# Side chain replacements in a nanobody against an S4 domain protein

The target is the RNA-binding S4 domain-containing protein from Synechococcaceae.

Target sequence: MSAPPLELGLFLKWVAAVDTGGQAKLIIQDGQVLLNGVVETRRRKKLTLGDRITWRGRTWVVGDPLS

Starting nanobody, numbered sequentially along the chain: QVQLQESGGGLVQAGGSLRLSCAASGSISSLRSTDWDRQAPGKQRELVATIMRSGIIIYADSVKGRFTISRDNAKNTVYLQMNSLKPEDTAVYYCNALRVLSRTRHVDYWGQGTQVTVSS

Co-folded model of the target and the binder:
Amino acid sequence: MSAPPLELGLFLKWVAAVDTGGQAKLIIQDGQVLLNGVVETRRRKKLTLGDRITWRGRTWVVGDPLS
Amino acid sequence: QVQLQESGGGLVQAGGSLRLSCAASGSISSLRSTDWDRQAPGKQRELVATIMRSGIIIYADSVKGRFTISRDNAKNTVYLQMNSLKPEDTAVYYCNALRVLSRTRHVDYWGQGTQVTVSS
Repeated sequence: MSAPPLELGLFLKWVAAVDTGGQAKLIIQDGQVLLNGVVETRRRKKLTLGDRITWRGRTWVVGDPLS
Repeated sequence: QVQLQESGGGLVQAGGSLRLSCAASGSISSLRSTDWDRQAPGKQRELVATIMRSGIIIYADSVKGRFTISRDNAKNTVYLQMNSLKPEDTAVYYCNALRVLSRTRHVDYWGQGTQVTVSS
């Protein structure tokens, strides 16, 4: 099974949306991040291929090649 | 509906200081966060600093210790105090804000930007 980071907070660091996992935690717990169009507040939320993460008008899709 | 207008940019020598202002047409106390981003020529827009409604503040590592974000809710204004400026800080600085309407509806507002140029 190939995968980018499987947790929401690690994913936001991995895509360079934020510099650190601590920063990811803060924006997620503040309710700023949408997972598949719904606020997600758990930084360790498990991700699957095709999940859509939105923050500040940017959207990332977990995985290739469909993203 | 919130409109954001940046001001305070300009040309400054390395080591100098500037204070940017972001004036909002509506109440900033209801916004989930207000941020400063910047974009240098040929680079991606990056987060510089954010201040959340809760008072939690985040700085990009590249500006930590040199920049300070603050807000004045009575004036509906967010500030970025930039000290010890370096040529690498040269960019257009954007104010932006997040309003959370519901668990499924976020609205982002962006200002037009203000140019900061730091000469060596």

All structures and binding outcomes here are computed predictions, untested by experiment.

## CDR3 and CDR2 on the target's strand, loop and helix

With the starting nanobody as the reference, what does H106S do in CDR3?

Predicted affinity falls sharply. The binder's His106 lies against target Gln32, Leu34 and Val39 and hydrogen-bonds to the backbone of Gly31 and Gln32. The serine mutant cannot be placed reliably on the target, perhaps because so small a side chain leaves this partly hydrophobic patch uncovered.

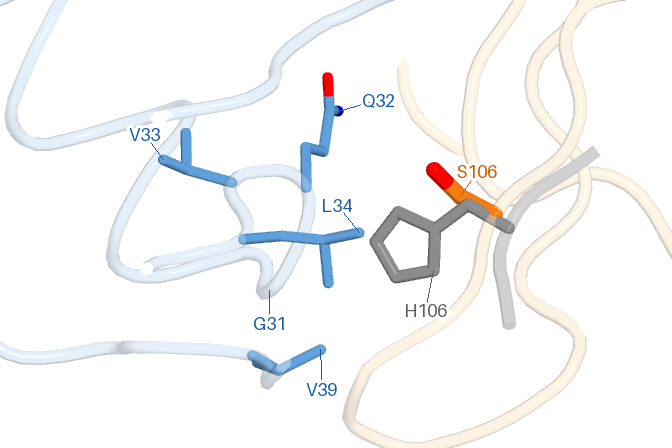
H106S laid onto the reference pose, with the old side chain gray, the new one orange, and target Gly31, Gln32, Val33, Leu34 and Val39 blue. The close-ups each come from a single predicted structure, whose polar contacts are dashed; the text counts only contacts that most of the models share.

How does M52F, in CDR2, affect the interaction?

It is computed to be highly unfavorable. The binder's Met52 fits against Leu26, Ile27 and Asp30 on a target helix, and with phenylalanine no convincing complex emerges. Both side chains are hydrophobic, so shape is the likely problem: methionine can bend to follow a surface that a rigid ring may not fit.

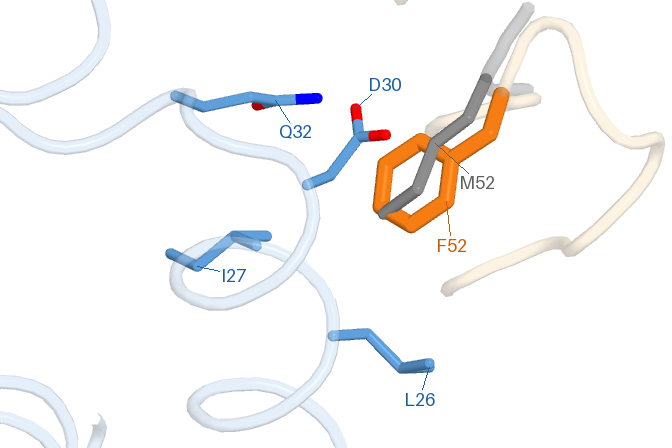
M52F beside target Leu26, Ile27, Asp30 and Gln32.

What follows from R103P in CDR3?

The modelled interaction gets much weaker. The backbone of the binder's Arg103 hydrogen-bonds to that of target Val39, whereas the mutant has no dependable binding geometry. Proline lacks an amide hydrogen and restricts the loop, but removing the arginine side chain could matter just as much.

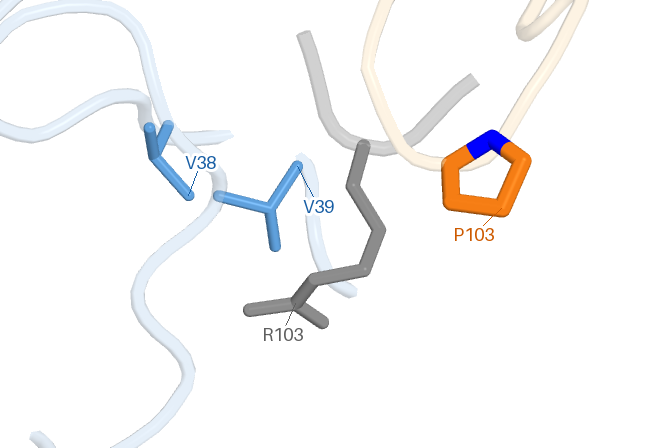
R103P laid onto the reference pose, near target Val38 and Val39.

## Around target Asp30, Gly31 and Gln32

Which way does the CDR3 replacement V100Y move predicted affinity?

Predicted affinity falls. The binder's Val100 only grazes target Gly31, while tyrosine rests on it and hydrogen-bonds to the backbone of Asp30 and Gly31. Elsewhere, binder Arg32 gains a salt bridge to target Asp30, and binder Leu47 meets target Trp55. However, the backbone pairing with target Val39 passes from binder Arg103 to Thr104, suggesting a loop shift that costs more than the new contacts return.

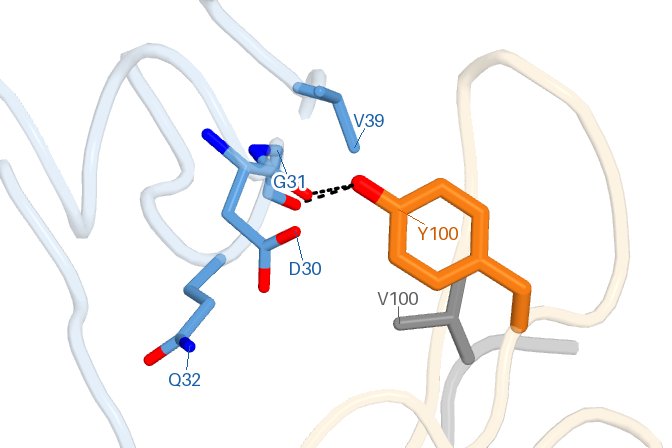
V100Y with target Asp30, Gly31, Gln32 and Val39.

What is the effect of R32L in CDR1?

The replacement is computed to be unfavorable. The binder's Arg32 lies along target Asp30 and Gln32 and hydrogen-bonds to the Asp30 backbone. Leucine keeps only the Gln32 contact, and binder Thr104 also loses its packing against target Val38. Arginine's reach and hydrogen-bond donors appear to suit this polar spot.

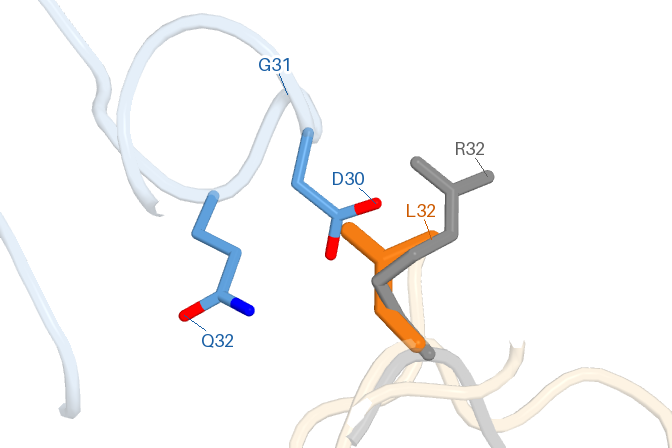
R32L next to target Asp30, Gly31 and Gln32.

Back in CDR3, how does V100M fare?

Predicted affinity falls steeply. Valine's light touch on target Gly31 gives way to a mutant with no well-defined placement. Since tyrosine also did worse, the compact, branched valine may help shape the loop, though the contacts do not explain why methionine costs more.

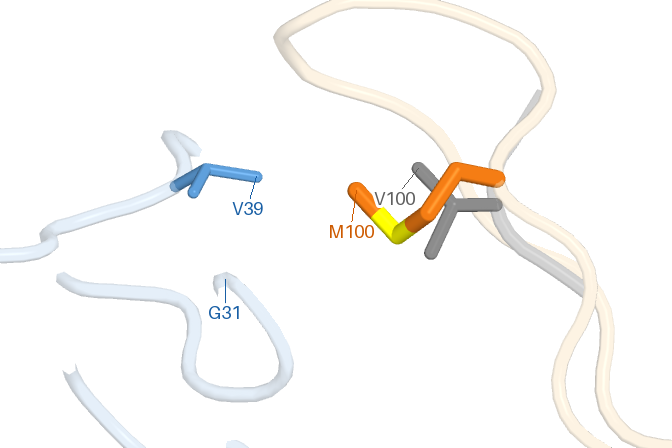
V100M near target Gly31 and Val39.

## The target's Arg56 loop

What happens with D108N in CDR3?

The modelled interaction gets stronger, and this mutant becomes the reference. Like the aspartate, binder Asn108 leans on target Arg56 and hydrogen-bonds to the Gly57 backbone, while binder His106 loses its hydrogen bond to the backbone of target Gln32. These contacts do not explain the gain. One possibility is that a neutral amide is cheaper to withdraw from water than a carboxylate of the same shape.

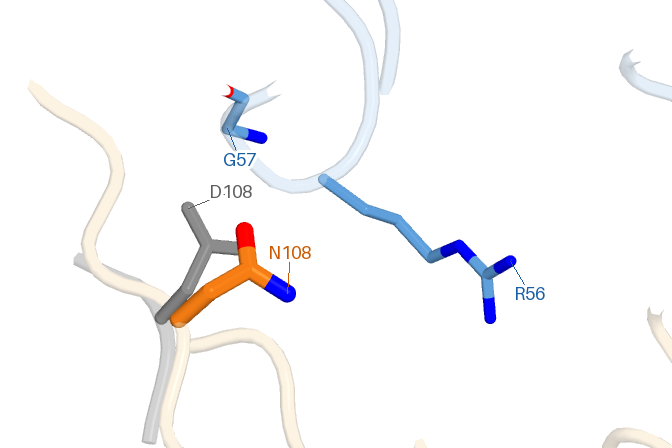
D108N alongside target Arg56 and Gly57.

With Asn108 carried forward, what does D35E do in CDR1?

It is computed to be very unfavorable. The binder's Asp35 forms a salt bridge with target Arg56, but the glutamate mutant yields no trustworthy complex. The charge is unchanged, which suggests that there is little room for the extra methylene group.

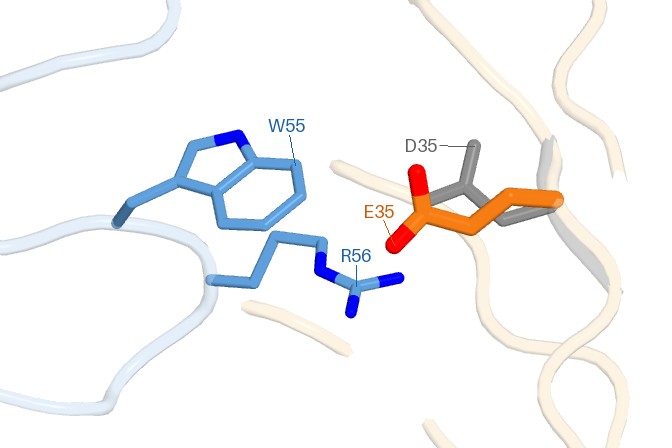
D35E laid onto the reference pose, near target Trp55 and Arg56.

## CDR2 and CDR3 across the helix, Arg56 and Leu34

How does M52N in CDR2 compare with the reference?

Its modelled interaction is far weaker. Binder Asn52 still touches target Asp30 and adds a hydrogen bond to it, but gives up methionine's contacts with Leu26 and Ile27. The polar bond seems a poor exchange for that hydrophobic packing. Together with M52F, this points to a need for a side chain that is both nonpolar and flexible.

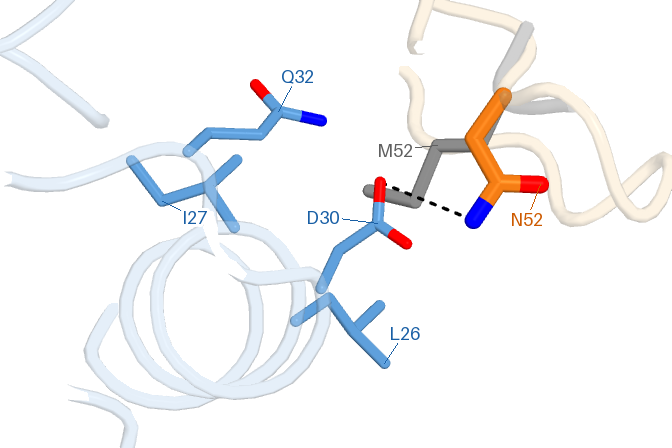
M52N with target Leu26, Ile27, Asp30 and Gln32.

What comes of N96W at the base of CDR3?

There is a large fall in predicted affinity. The binder's Asn96 only brushes target Arg56, whereas tryptophan packs against it, and binder His106 gains a hydrogen bond to the backbone of target Gly31. Added contacts do not account for the loss, but the bulky indole may crowd the polar groups around the arginine.

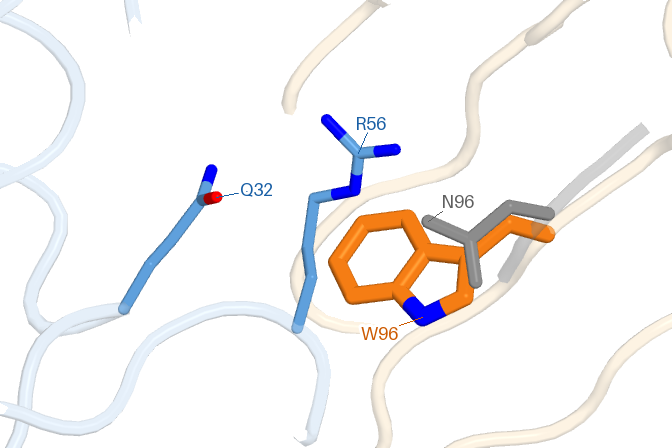
N96W near target Gln32 and Arg56.

What does H106L do in CDR3?

Predicted affinity is about the same, so the reference keeps histidine. Binder His106 now rests on target Gln32 and Leu34, and leucine covers both while also reaching Val39. Given the serine result, this position probably depends more on enough bulk to cover the patch than on side chain hydrogen bonds.

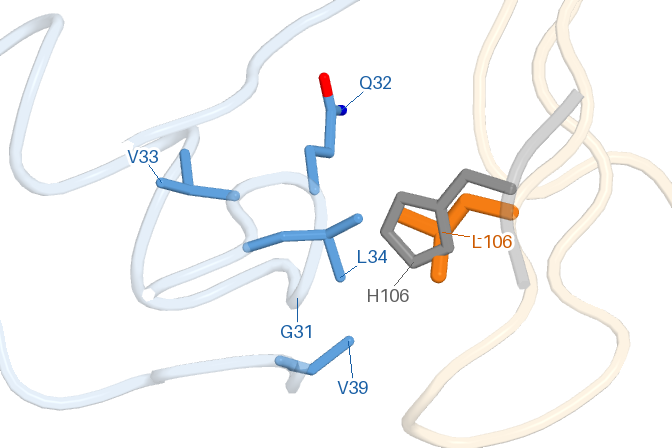
H106L with target Gly31, Gln32, Val33, Leu34 and Val39.

## CDR1 and the first half of CDR3

How does the interface respond to D35N in CDR1?

Predicted affinity rises, and the reference now carries D35N+D108N. The salt bridge from binder Asp35 to target Arg56 gives way to a glancing contact, while binder Arg32 picks up packing against target Gln32. The binder's Asp37 also pairs with Arg56, so the charge at position 35 may have been dispensable and costly to bury. Asparagine removes it without adding length.

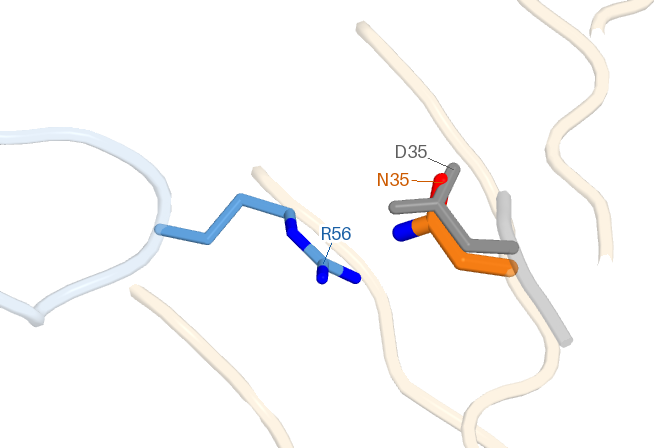
D35N beside target Arg56.

What is the result of R99K in CDR3?

The replacement is computed to be roughly neutral and is not kept. Neither arginine nor lysine makes a lasting contact with the target from this binder position. Both are long and positively charged, which probably leaves the loop much as it was.

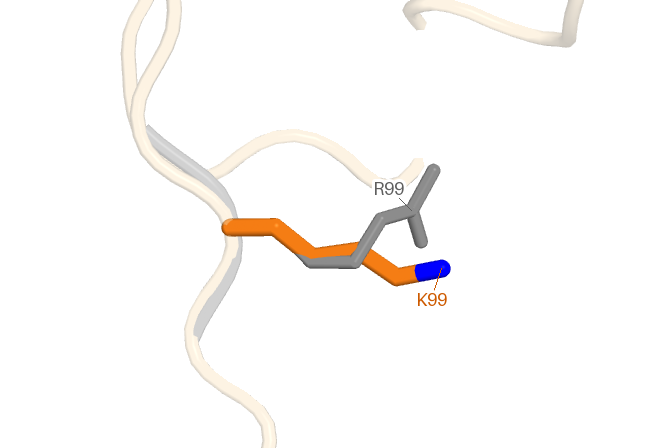
R99K, with no target residue close enough to be drawn.

How does N96D fare in the same loop?

The modelled interaction holds about steady, and asparagine stays. In the current reference, binder Asn96 hydrogen-bonds to target Arg56. Aspartate turns this into a salt bridge, and binder Asn35 settles against the same arginine. The added attraction may be offset by the cost of stripping water from another charge.

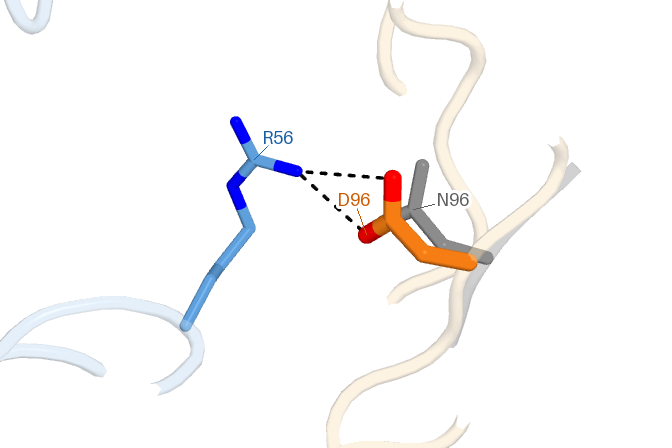
N96D next to target Arg56.

## The target loops at Val39 and Arg56

What happens when CDR3 takes R103L?

Predicted affinity falls a long way. The reference pairs the backbone of binder Arg103 with that of target Val39, and the mutant finds no reliable binding arrangement. Leucine, unlike proline, retains an amide hydrogen, so backbone chemistry alone seems insufficient to explain what this position needs.

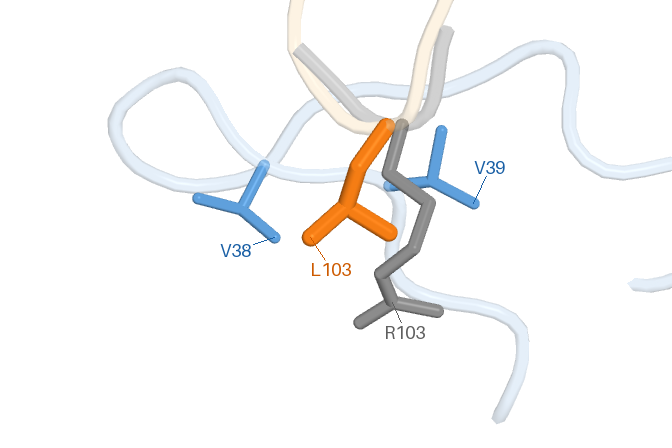
R103L laid onto the reference pose, with target Val38 and Val39.

What does N35M do in CDR1?

It is computed to be strongly unfavorable. Methionine presses against target Arg56, which binder Asn35 hardly reaches, but binder Arg32 loses its packing with target Gln32. Glutamate and methionine are both longer than aspartate and asparagine, so length is the simplest explanation for the whole series.

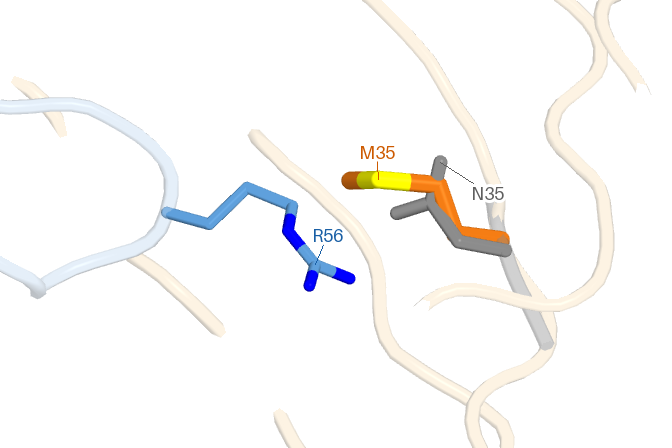
N35M alongside target Arg56.

How does N108A in CDR3 change the picture?

The modelled interaction becomes much weaker. Binder Asn108 lies against target Arg56, and with alanine the nanobody's placement becomes uncertain. Alanine is neutral too, so lack of charge is not enough: the position seems to need the size or polarity that aspartate and asparagine share.

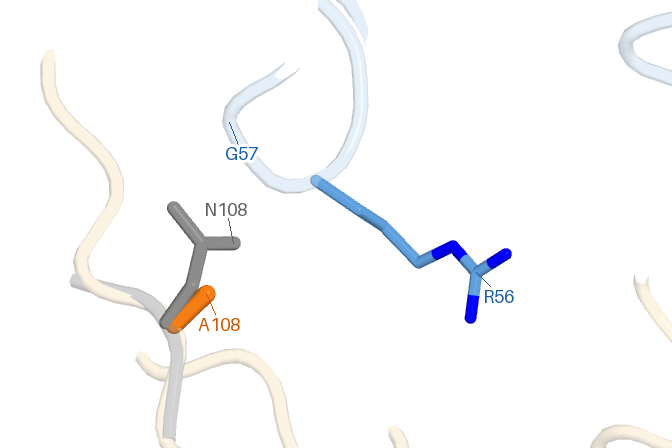
N108A laid onto the reference pose, near target Arg56 and Gly57.

What is the effect of R103G in CDR3?

Predicted affinity drops heavily. The backbone bond from binder Arg103 to target Val39 cannot be assessed in the mutant, which gives no credible complex. Rigid proline, hydrophobic leucine and flexible glycine all do badly, implicating the loss of arginine itself. Its charge or its influence on loop shape may matter, but the contacts do not say which.

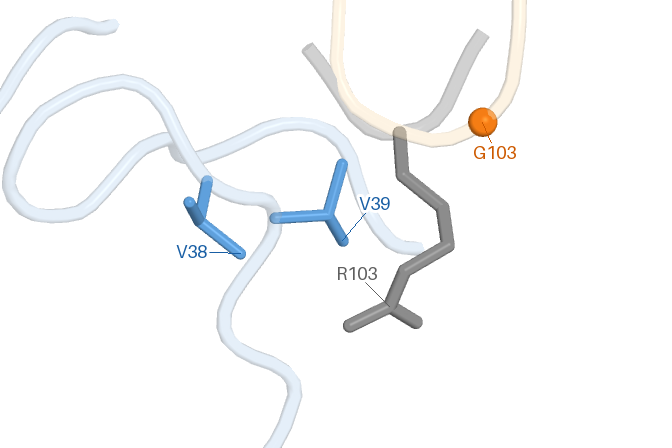
R103G near target Val38 and Val39.

## CDR2 at target Gln23

What follows from Y59H in CDR2?

Predicted affinity is essentially unchanged, and tyrosine is retained. With either side chain, binder residue 59 hydrogen-bonds to target Gln23 through its backbone, which probably explains why the two rings are interchangeable here.

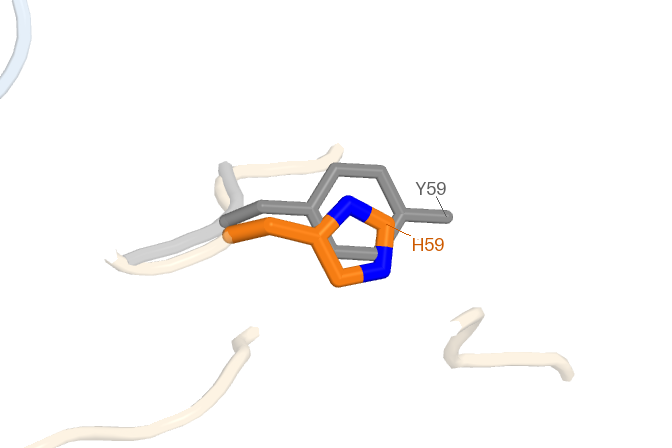
Y59H, shown without any target residue.

## The interface as a whole

The best design overall is D35N+D108N, whose modelled interaction is much stronger than that of the starting nanobody and whose interface is predicted with confidence.

Final sequence: QVQLQESGGGLVQAGGSLRLSCAASGSISSLRSTNWDRQAPGKQRELVATIMRSGIIIYADSVKGRFTISRDNAKNTVYLQMNSLKPEDTAVYYCNALRVLSRTRHVNYWGQGTQVTVSS

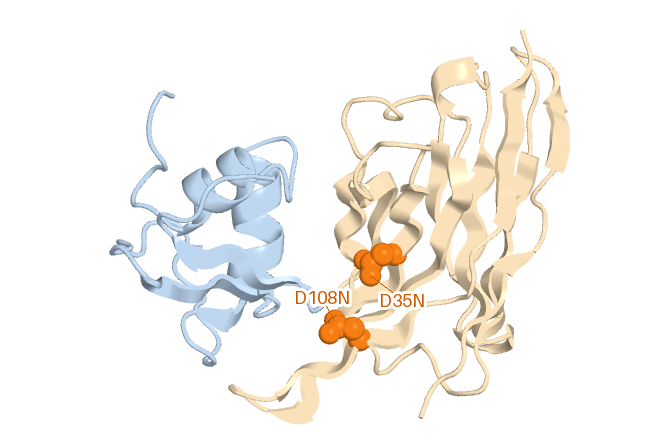
The whole final complex, with the target pale blue, the binder pale orange and the D35N+D108N side chains as orange spheres.

Around target Arg56, the predictions favor short polar side chains with only modest negative charge. Framework Asp37 of the binder supplies a salt bridge, Asn96 a hydrogen bond and Asn108 packing. Asparagine is preferred to aspartate at binder positions 35 and 108, while either serves at 96. Longer side chains at 35, tryptophan at 96 and alanine at 108 are all strongly disfavored.

On the helix bearing target Leu26 and Ile27, the predictions favor flexible, hydrophobic methionine at binder position 52 over an aromatic ring or a short amide. Binder Ile56 and Ile58 extend that packing, though neither was varied. Near target Asp30, binder position 32 does better with arginine than with leucine.

Along target Gln32, Leu34 and Val39, the predictions favor a CDR3 that keeps Val100 and Arg103, with the backbone of Arg103 paired to Val39, and that has histidine or leucine at 106 in preference to a small serine. Binder positions 59 and 99 tolerate similar side chains. Adding bulk merely to gain contacts is best avoided, since tyrosine at 100, tryptophan at 96 and methionine at 35 each touch the target more and still lower predicted affinity.